# Substitutions in a minibinder against an ACT domain-containing protein

The target, an ACT domain-containing protein from Thermodesulfobacteriota: MDNRFIMTAFGKDRPGITADVTKLLYENGCNLEETTMTLLADEFTVILLFSCKDEHIDDQLLMECRRLERDKGISAFVRPLAKKREPKKSGFTELVLHV

The starting binder, 73 residues long: SEGRDLRRLMRLYVRAFGPDSPDPPRARRELRRAYRRAGRRSPRIRRHIRELVEARGDPEAIRLFDEMERDLQ

Backbone model:
Amino acid sequence: MDNRFIMTAFGKDRPGITADVTKLLYENGCNLEETTMTLLADEFTVILLFSCKDEHIDDQLLMECRRLERDKGISAFVRPLAKKREPKKSGFTELVLHV
Amino acid sequence: SEGRDLRRLMRLYVRAFGPDSPDPPRARRELRRAYRRAGRRSPRIRRHIRELVEARGDPEAIRLFDEMERDLQ
């Protein structure tokens, strides 16, 4: 099961800002599930729902948010969510799946 | 100025509830003051930041913003 997170990120709108945030996820082996982006008064805000396979990704995400602020001027913070359950695949543990 | 107000509110929000904040109690006090001023000037900003707070789902932040909303009325 993957660890799930929600990130809230914001900053002054500029070219490449969405790519900077989504690249962070890709480079850390995370999968984007949903995104909502809004623009209000030249301030962008994006909310990202995503999952990562690395069990200890929490500390890495904290460091990445710090880098995003330092290097790109994007303020962001992340909160863990309940893990998403996957359906079992048929054919491997069929008898167990009927419990 | 709407953008400046929103930027200040969001920055204080991160400082108040972010995982690595140096002084959360001070940031929460400053957030309360900023919310009162900006929220009265712009219902749009007030609604926007509350939607973001609800979407993130931190119960402590939701409680604080609910409290601040009540204080505006």
């Amino acid at each position: 099961m993957d660890n799930r997170f929600i990130m809230t990120a914001f900053g002054k709108d500029r070219p490449g800002i969405t790519a900077d945030v989504t690249k962070l996820l890709y480079e850390n082996g995370c999968n984007l599930e949903e995104t909502t982006m809004t623009l209000l008064a030249d301030e962008f805000t994006v909310i990202l729902l995503f999952s990562c396979k690395d069990e200890h990704i929490d500390d890495q995400l904290l460091m990445e948010c710090r880098r995003l602020e330092r290097d790109k001027g994007i303020s962001a913070f992340v909160r863990p969510l309940a893990k998403k359950r996957e359906p079992k695949k048929s054919g491997f543990t069929e008898l167990v799946l009927h419990v | 100025s709407e953008g400046r107000d929103l930027r200040r509110l969001m920055r204080l929000y991160v400082r108040a509830f972010g995982p690595d904040s140096p002084d959360p109690p001070r940031a929460r006090r400053e957030l309360r003051r900023a919310y009162r001023r900006a929220g009265r000037r712009s219902p749009r900003i007030r609604r926007h930041i509350r939607e973001l707070v609800e979407a993130r789902g931190d119960p402590e932040a939701i409680r604080l913003f609910d409290e601040m909303e009540r204080d505006l009325q």

The site lies mostly on the target's strands, where Phe10, Leu40, Ile47 and Phe77 offer nonpolar surface among threonines and charged residues such as Glu43 and Arg79. Leu62, Arg66 and Glu69 add a helical edge. The binder meets it mainly with helices 1 and 3.

All structures and outcomes here come from a model's prediction of the interface, and none is measured. Each round makes a substitution in the reference, the best design up to that point.

## 1. What does A55E do?

Ala55, in the binder's helix 3, only grazes the target's Ile6 and Ile47. With glutamate there, the design ranks worse and is set aside. The model cannot place it with confidence, but a charge is plausibly unwelcome beside these isoleucines.

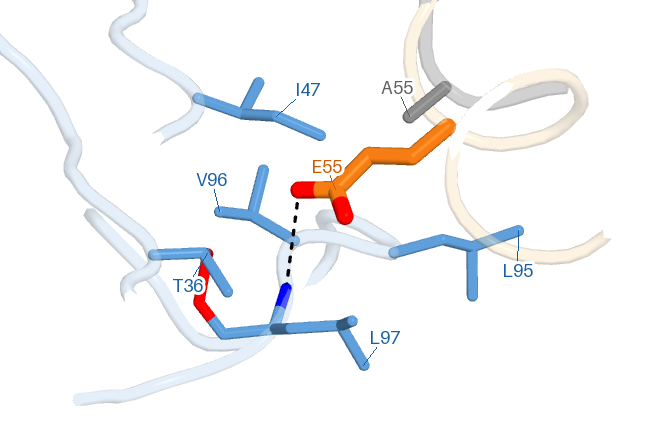
A55E near the target's Thr36 and Ile47, with the old side chain gray, the new one orange and target residues blue. Throughout, dashed lines are the polar contacts of just the one model drawn; only those that persist from model to model count as bonds in the text.

## 2. How does R56I fare?

The binder's Arg56, also in helix 3, lies against the target's Phe77 and Arg79 and makes a backbone hydrogen bond to the latter. Predicted affinity is far lower with isoleucine. No reliable pose emerges, though a branched, nonpolar side chain may suit this partly polar spot poorly.

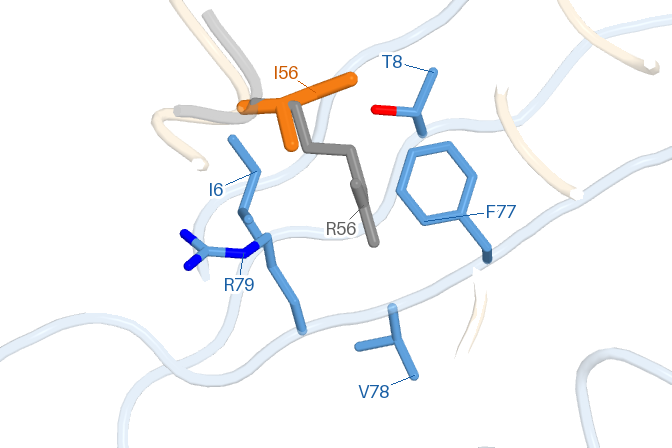
R56I with the target's Thr8, Phe77 and Arg79.

## 3. What follows from E2Y?

Glu2, at the start of the binder's helix 1, barely reaches the target's Ala41. The tyrosine variant is much less likely to bind, by the model. Its placement is uncertain, and so faint an original contact does not explain the loss.

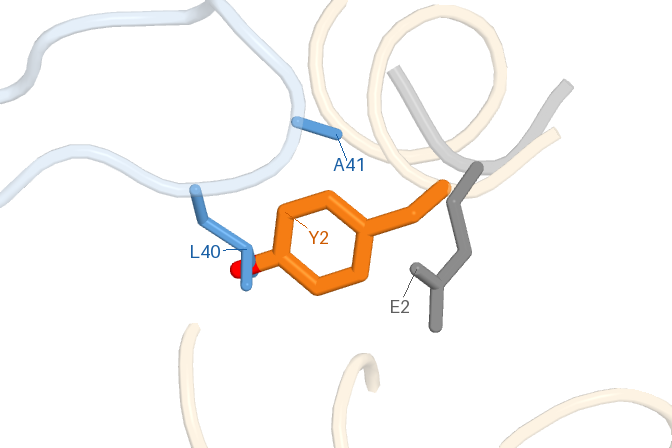
E2Y, overlaid on the earlier pose, near the target's Leu40 and Ala41.

## 4. What is the effect of R7M?

Arg7 in the binder's helix 1 rests on the target's Glu43 and forms a salt bridge with it, while sitting near the like-charged Lys12. Methionine ranks worse, with no dependable pose. Losing the salt bridge probably costs more than is gained by easing the repulsion.

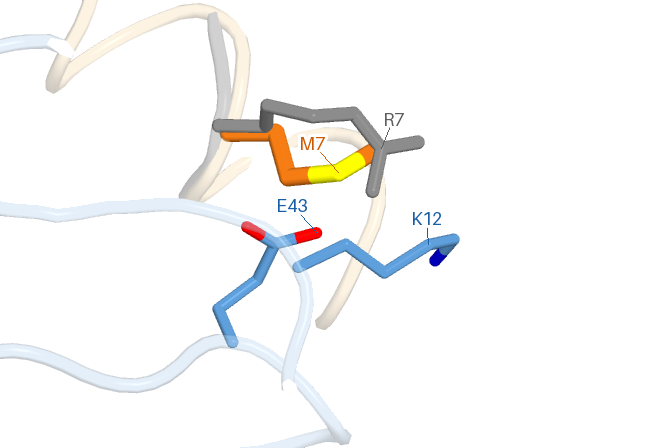
R7M, overlaid on the earlier pose, with the target's Lys12 and Glu43.

## 5. How does R56N compare?

The binder still has Arg56 against the target's Phe77 and Arg79. With asparagine, predicted affinity is higher, and this design becomes the reference.

Asn56 keeps the Phe77 contact and the backbone bond, and adds hydrogen bonds to the target's Thr8 and Arg79. The binder's Asp58 also settles against Arg79, while its Leu52 leaves Ile47. A short, neutral amide seems to fit the polar partners here, and it removes a positive charge beside Arg79.

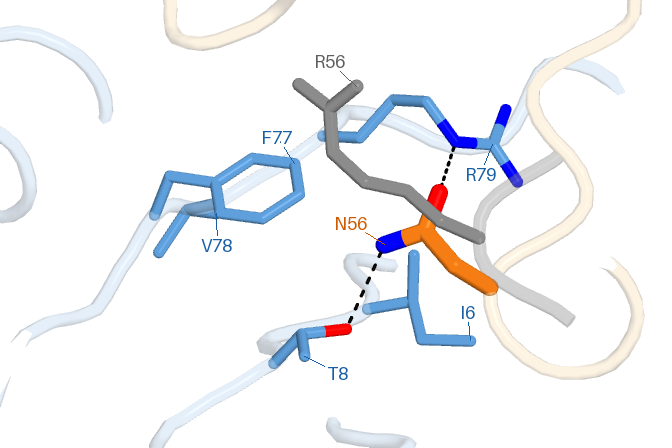
R56N with the target's Thr8, Phe77 and Arg79.

## 6. What does V14K do?

Val14, in the binder's helix 1, sits against the target's Phe10 and Phe77. Lysine ranks far worse than the reference and is dropped. Giving up a compact nonpolar contact may be costly in this design, but without a trustworthy pose that remains a guess.

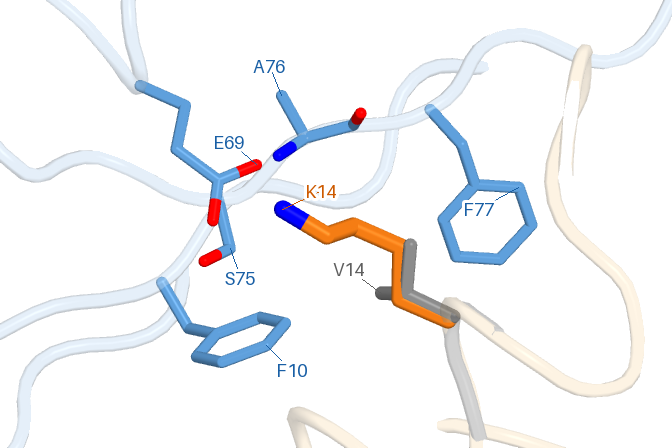
V14K, overlaid on the earlier pose, with the target's Phe10, Glu69 and Phe77.

## 7. What comes of A55L?

The binder's Ala55 scarcely touches the target's Ile6 and Ile47. Leucine makes the design much more likely to bind, by the model, and it joins Asn56 in the new reference. Leu55 packs against Ile47, apparently filling nonpolar space that alanine is too small to occupy and glutamate too polar to suit.

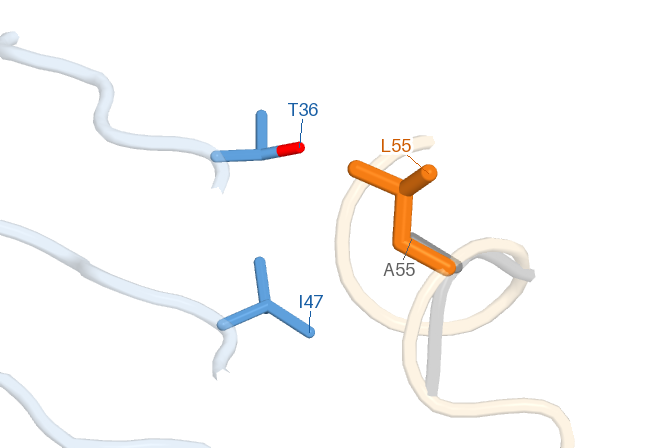
A55L with the target's Thr36 and Ile47.

## 8. How does P19T fare?

Pro19, in a binder loop, contacts the target's Leu62 and Phe77. Predicted affinity is about the same with threonine, so proline stays. Thr19 exchanges that packing for a hydrogen bond to the backbone of the target's Val78, and the two may be worth roughly the same.

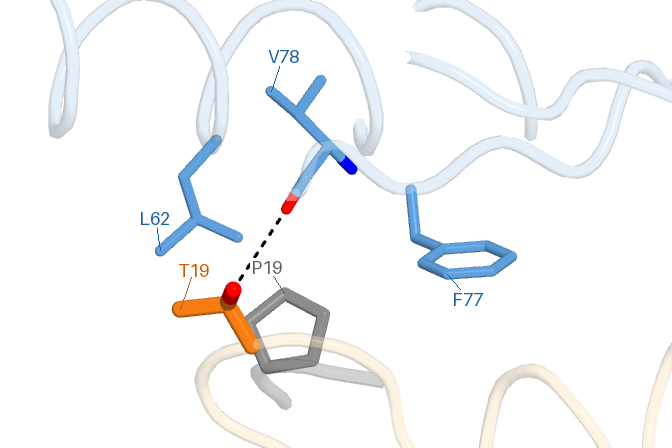
P19T with the target's Leu62, Phe77 and Val78.

## 9. What is the effect of L52M?

Leu52, in the binder's helix 3, rests on the target's Thr45. The methionine variant ranks worse. Met52 reaches Thr38 as well as Thr45, so lost contact is not the explanation. Its more flexible side chain may cost more to hold in place.

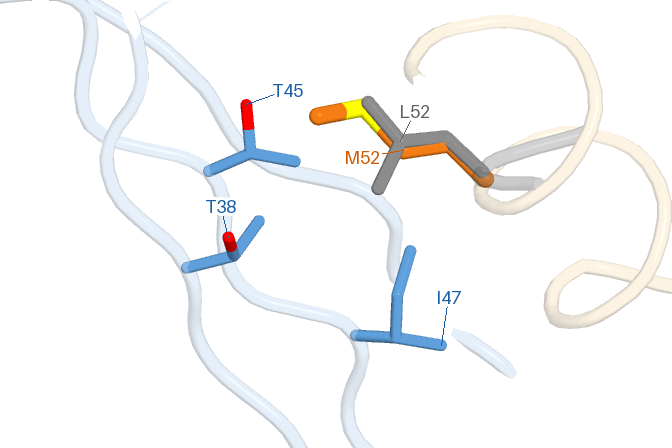
L52M with the target's Thr38, Thr45 and Ile47.

## 10. What follows from G3W?

Gly3, early in the binder's helix 1, lightly brushes the target's Ala41 and Glu43. Tryptophan leaves predicted affinity far lower. The model finds no convincing arrangement, perhaps because a large ring has no room so near the target's loop.

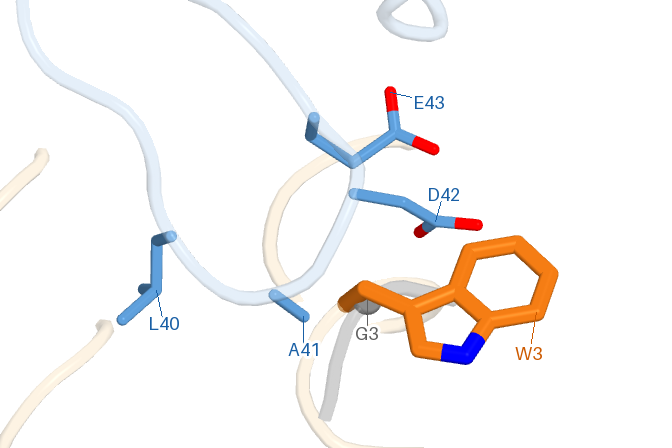
G3W with the target's Leu40, Ala41, Asp42 and Glu43.

## 11. How does H48F compare?

In the reference, His48 of the binder's helix 3 leans on the target's Leu40. Phenylalanine ranks far worse. Yet Phe48 touches Thr38 and Thr45 as well as Leu40, and the binder's Leu52 regains Ile47, although its Pro19 leaves Phe77. These contacts do not account for the drop; histidine's polarity may simply suit the neighboring threonines better.

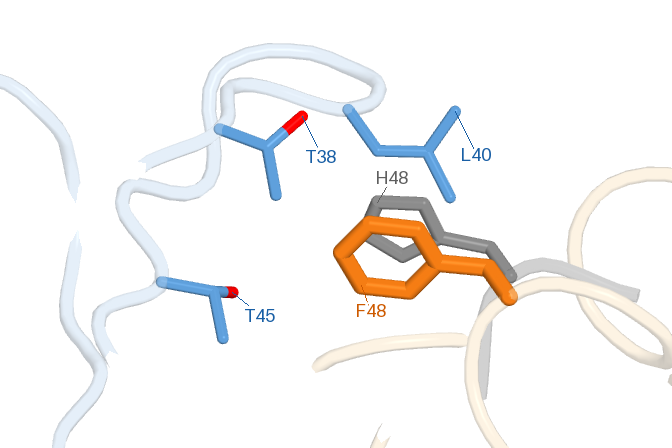
H48F with the target's Thr38, Leu40 and Thr45.

## 12. What does R11W do?

The binder's Arg11, in helix 1, lies on the target's Phe10, forms a salt bridge with Glu69 and hydrogen-bonds to Ser75. The tryptophan variant is less likely to bind, by the model. Trp11 loses both polar interactions and hardly meets Phe10, so the ring appears to offer little in return.

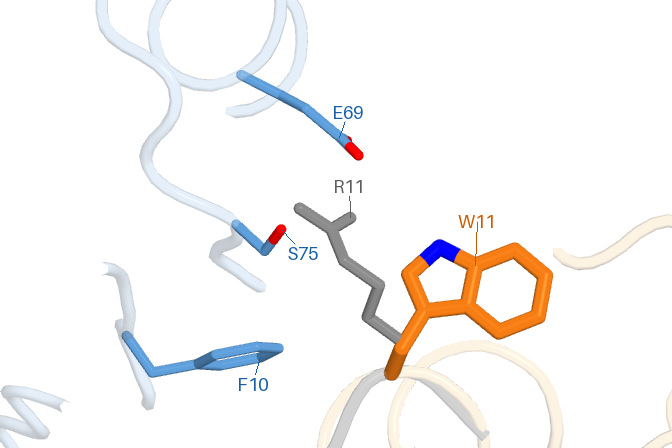
R11W with the target's Phe10, Glu69 and Ser75.

## 13. What comes of L55F?

The binder's Leu55 packs against the target's Ile47. With phenylalanine, predicted affinity is much lower. Phe55 still meets Ile47, while the binder's Pro19 loses Phe77. Since leucine outranks both alanine and phenylalanine, the space probably fits a medium aliphatic side chain better than a rigid ring.

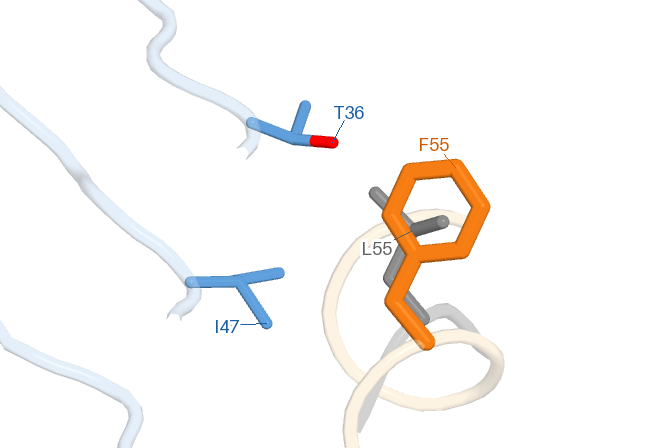
L55F with the target's Thr36 and Ile47.

## 14. How does M10S fare?

Met10, in the binder's helix 1, lies against the target's Phe10. Serine ranks far worse. Ser10 still touches that ring and the binder's Tyr13 gains contact with it, but Arg11 loses it and Pro19 leaves Phe77. A small hydroxyl side chain likely covers an aromatic surface less well than methionine does.

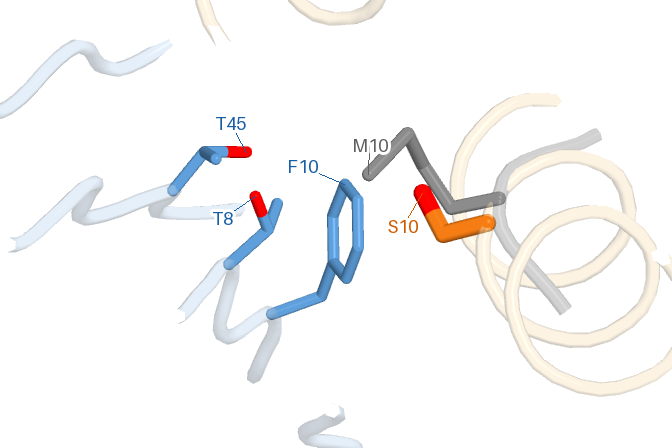
M10S with the target's Thr8, Phe10 and Thr45.

## 15. What does V14K do on the present reference?

The binder's Val14 still contacts the target's Phe10 and Phe77, and the reference now carries Leu55. This time lysine gives higher predicted affinity, and the substitution is kept.

Lys14 packs along Phe10, Ala76 and Phe77, forms a salt bridge with Glu69 and hydrogen-bonds to the backbone of Ala76. Its hydrocarbon stem seems to take over valine's role while its charged tip finds partners. The binder's Pro19 loses Phe77 here too, so that loss alone is a poor guide to outcome.

Only A55L separates this variant from the one in round 6. Leu55 may steady the docked arrangement enough for lysine to make these contacts.

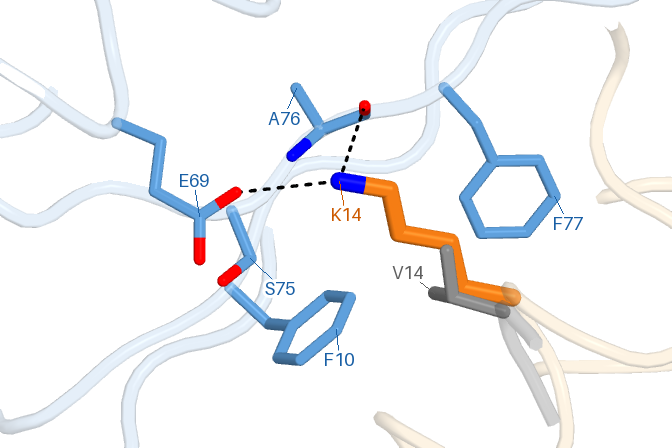
V14K with the target's Phe10, Glu69, Ala76 and Phe77.

## 16. What is the effect of N56Q?

The binder's Asn56 hydrogen-bonds to the target's Thr8 and Arg79 and also makes a backbone bond to Arg79. Glutamine ranks worse, so asparagine stays. Gln56 retains only the backbone bond; elsewhere, the binder's Ile45 leaves Leu40 and its Pro19 regains Phe77. The extra methylene probably carries the amide past its partners.

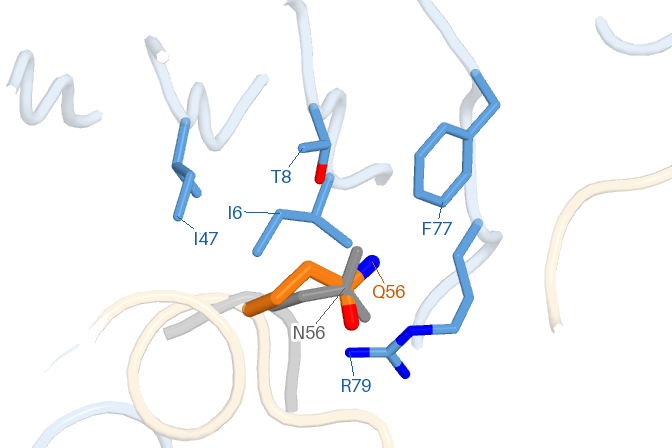
N56Q with the target's Thr8, Phe77 and Arg79.

## Which design ranks highest?

The best design is the one from round 15, carrying V14K+A55L+R56N: SEGRDLRRLMRLYKRAFGPDSPDPPRARRELRRAYRRAGRRSPRIRRHIRELVELNGDPEAIRLFDEMERDLQ

It ranks far better than the start, and the model is confident of its interface.

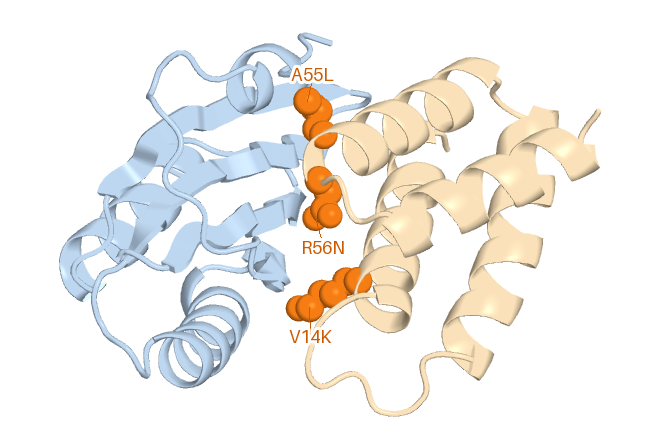
The whole final complex, with the target pale blue, the binder pale orange and the side chains that differ from the start as orange spheres.

## What does this target want from a binder?

On the binder's helix 3, the predictions favor a medium aliphatic residue at position 55, leucine against the target's Ile47, and a short amide at 56, asparagine bonding to Thr8 and Arg79. His48 on the target's Leu40 and Leu52 on its Thr45 both outrank their replacements.

On helix 1, they favor covering the target's Phe10 with long side chains: Met10, Arg11 and, once Leu55 is present, Lys14. Positive charges pair with the target's acids, Arg7 with Glu43 and Lys14 with Glu69. The binder's Leu6 on Leu40, Tyr13 on Phe77 and Asp20 paired with Arg66 persist, though their importance is untested. Position 19 accepts proline or threonine.

The predictions disfavor new aromatic rings at binder positions 2, 3, 11, 48 and 55, glutamate at 55, serine at 10, methionine at 7 or 52, and isoleucine or glutamine at 56. They reward side chains whose length and polarity match their partners, and merely touching more of the target is not enough.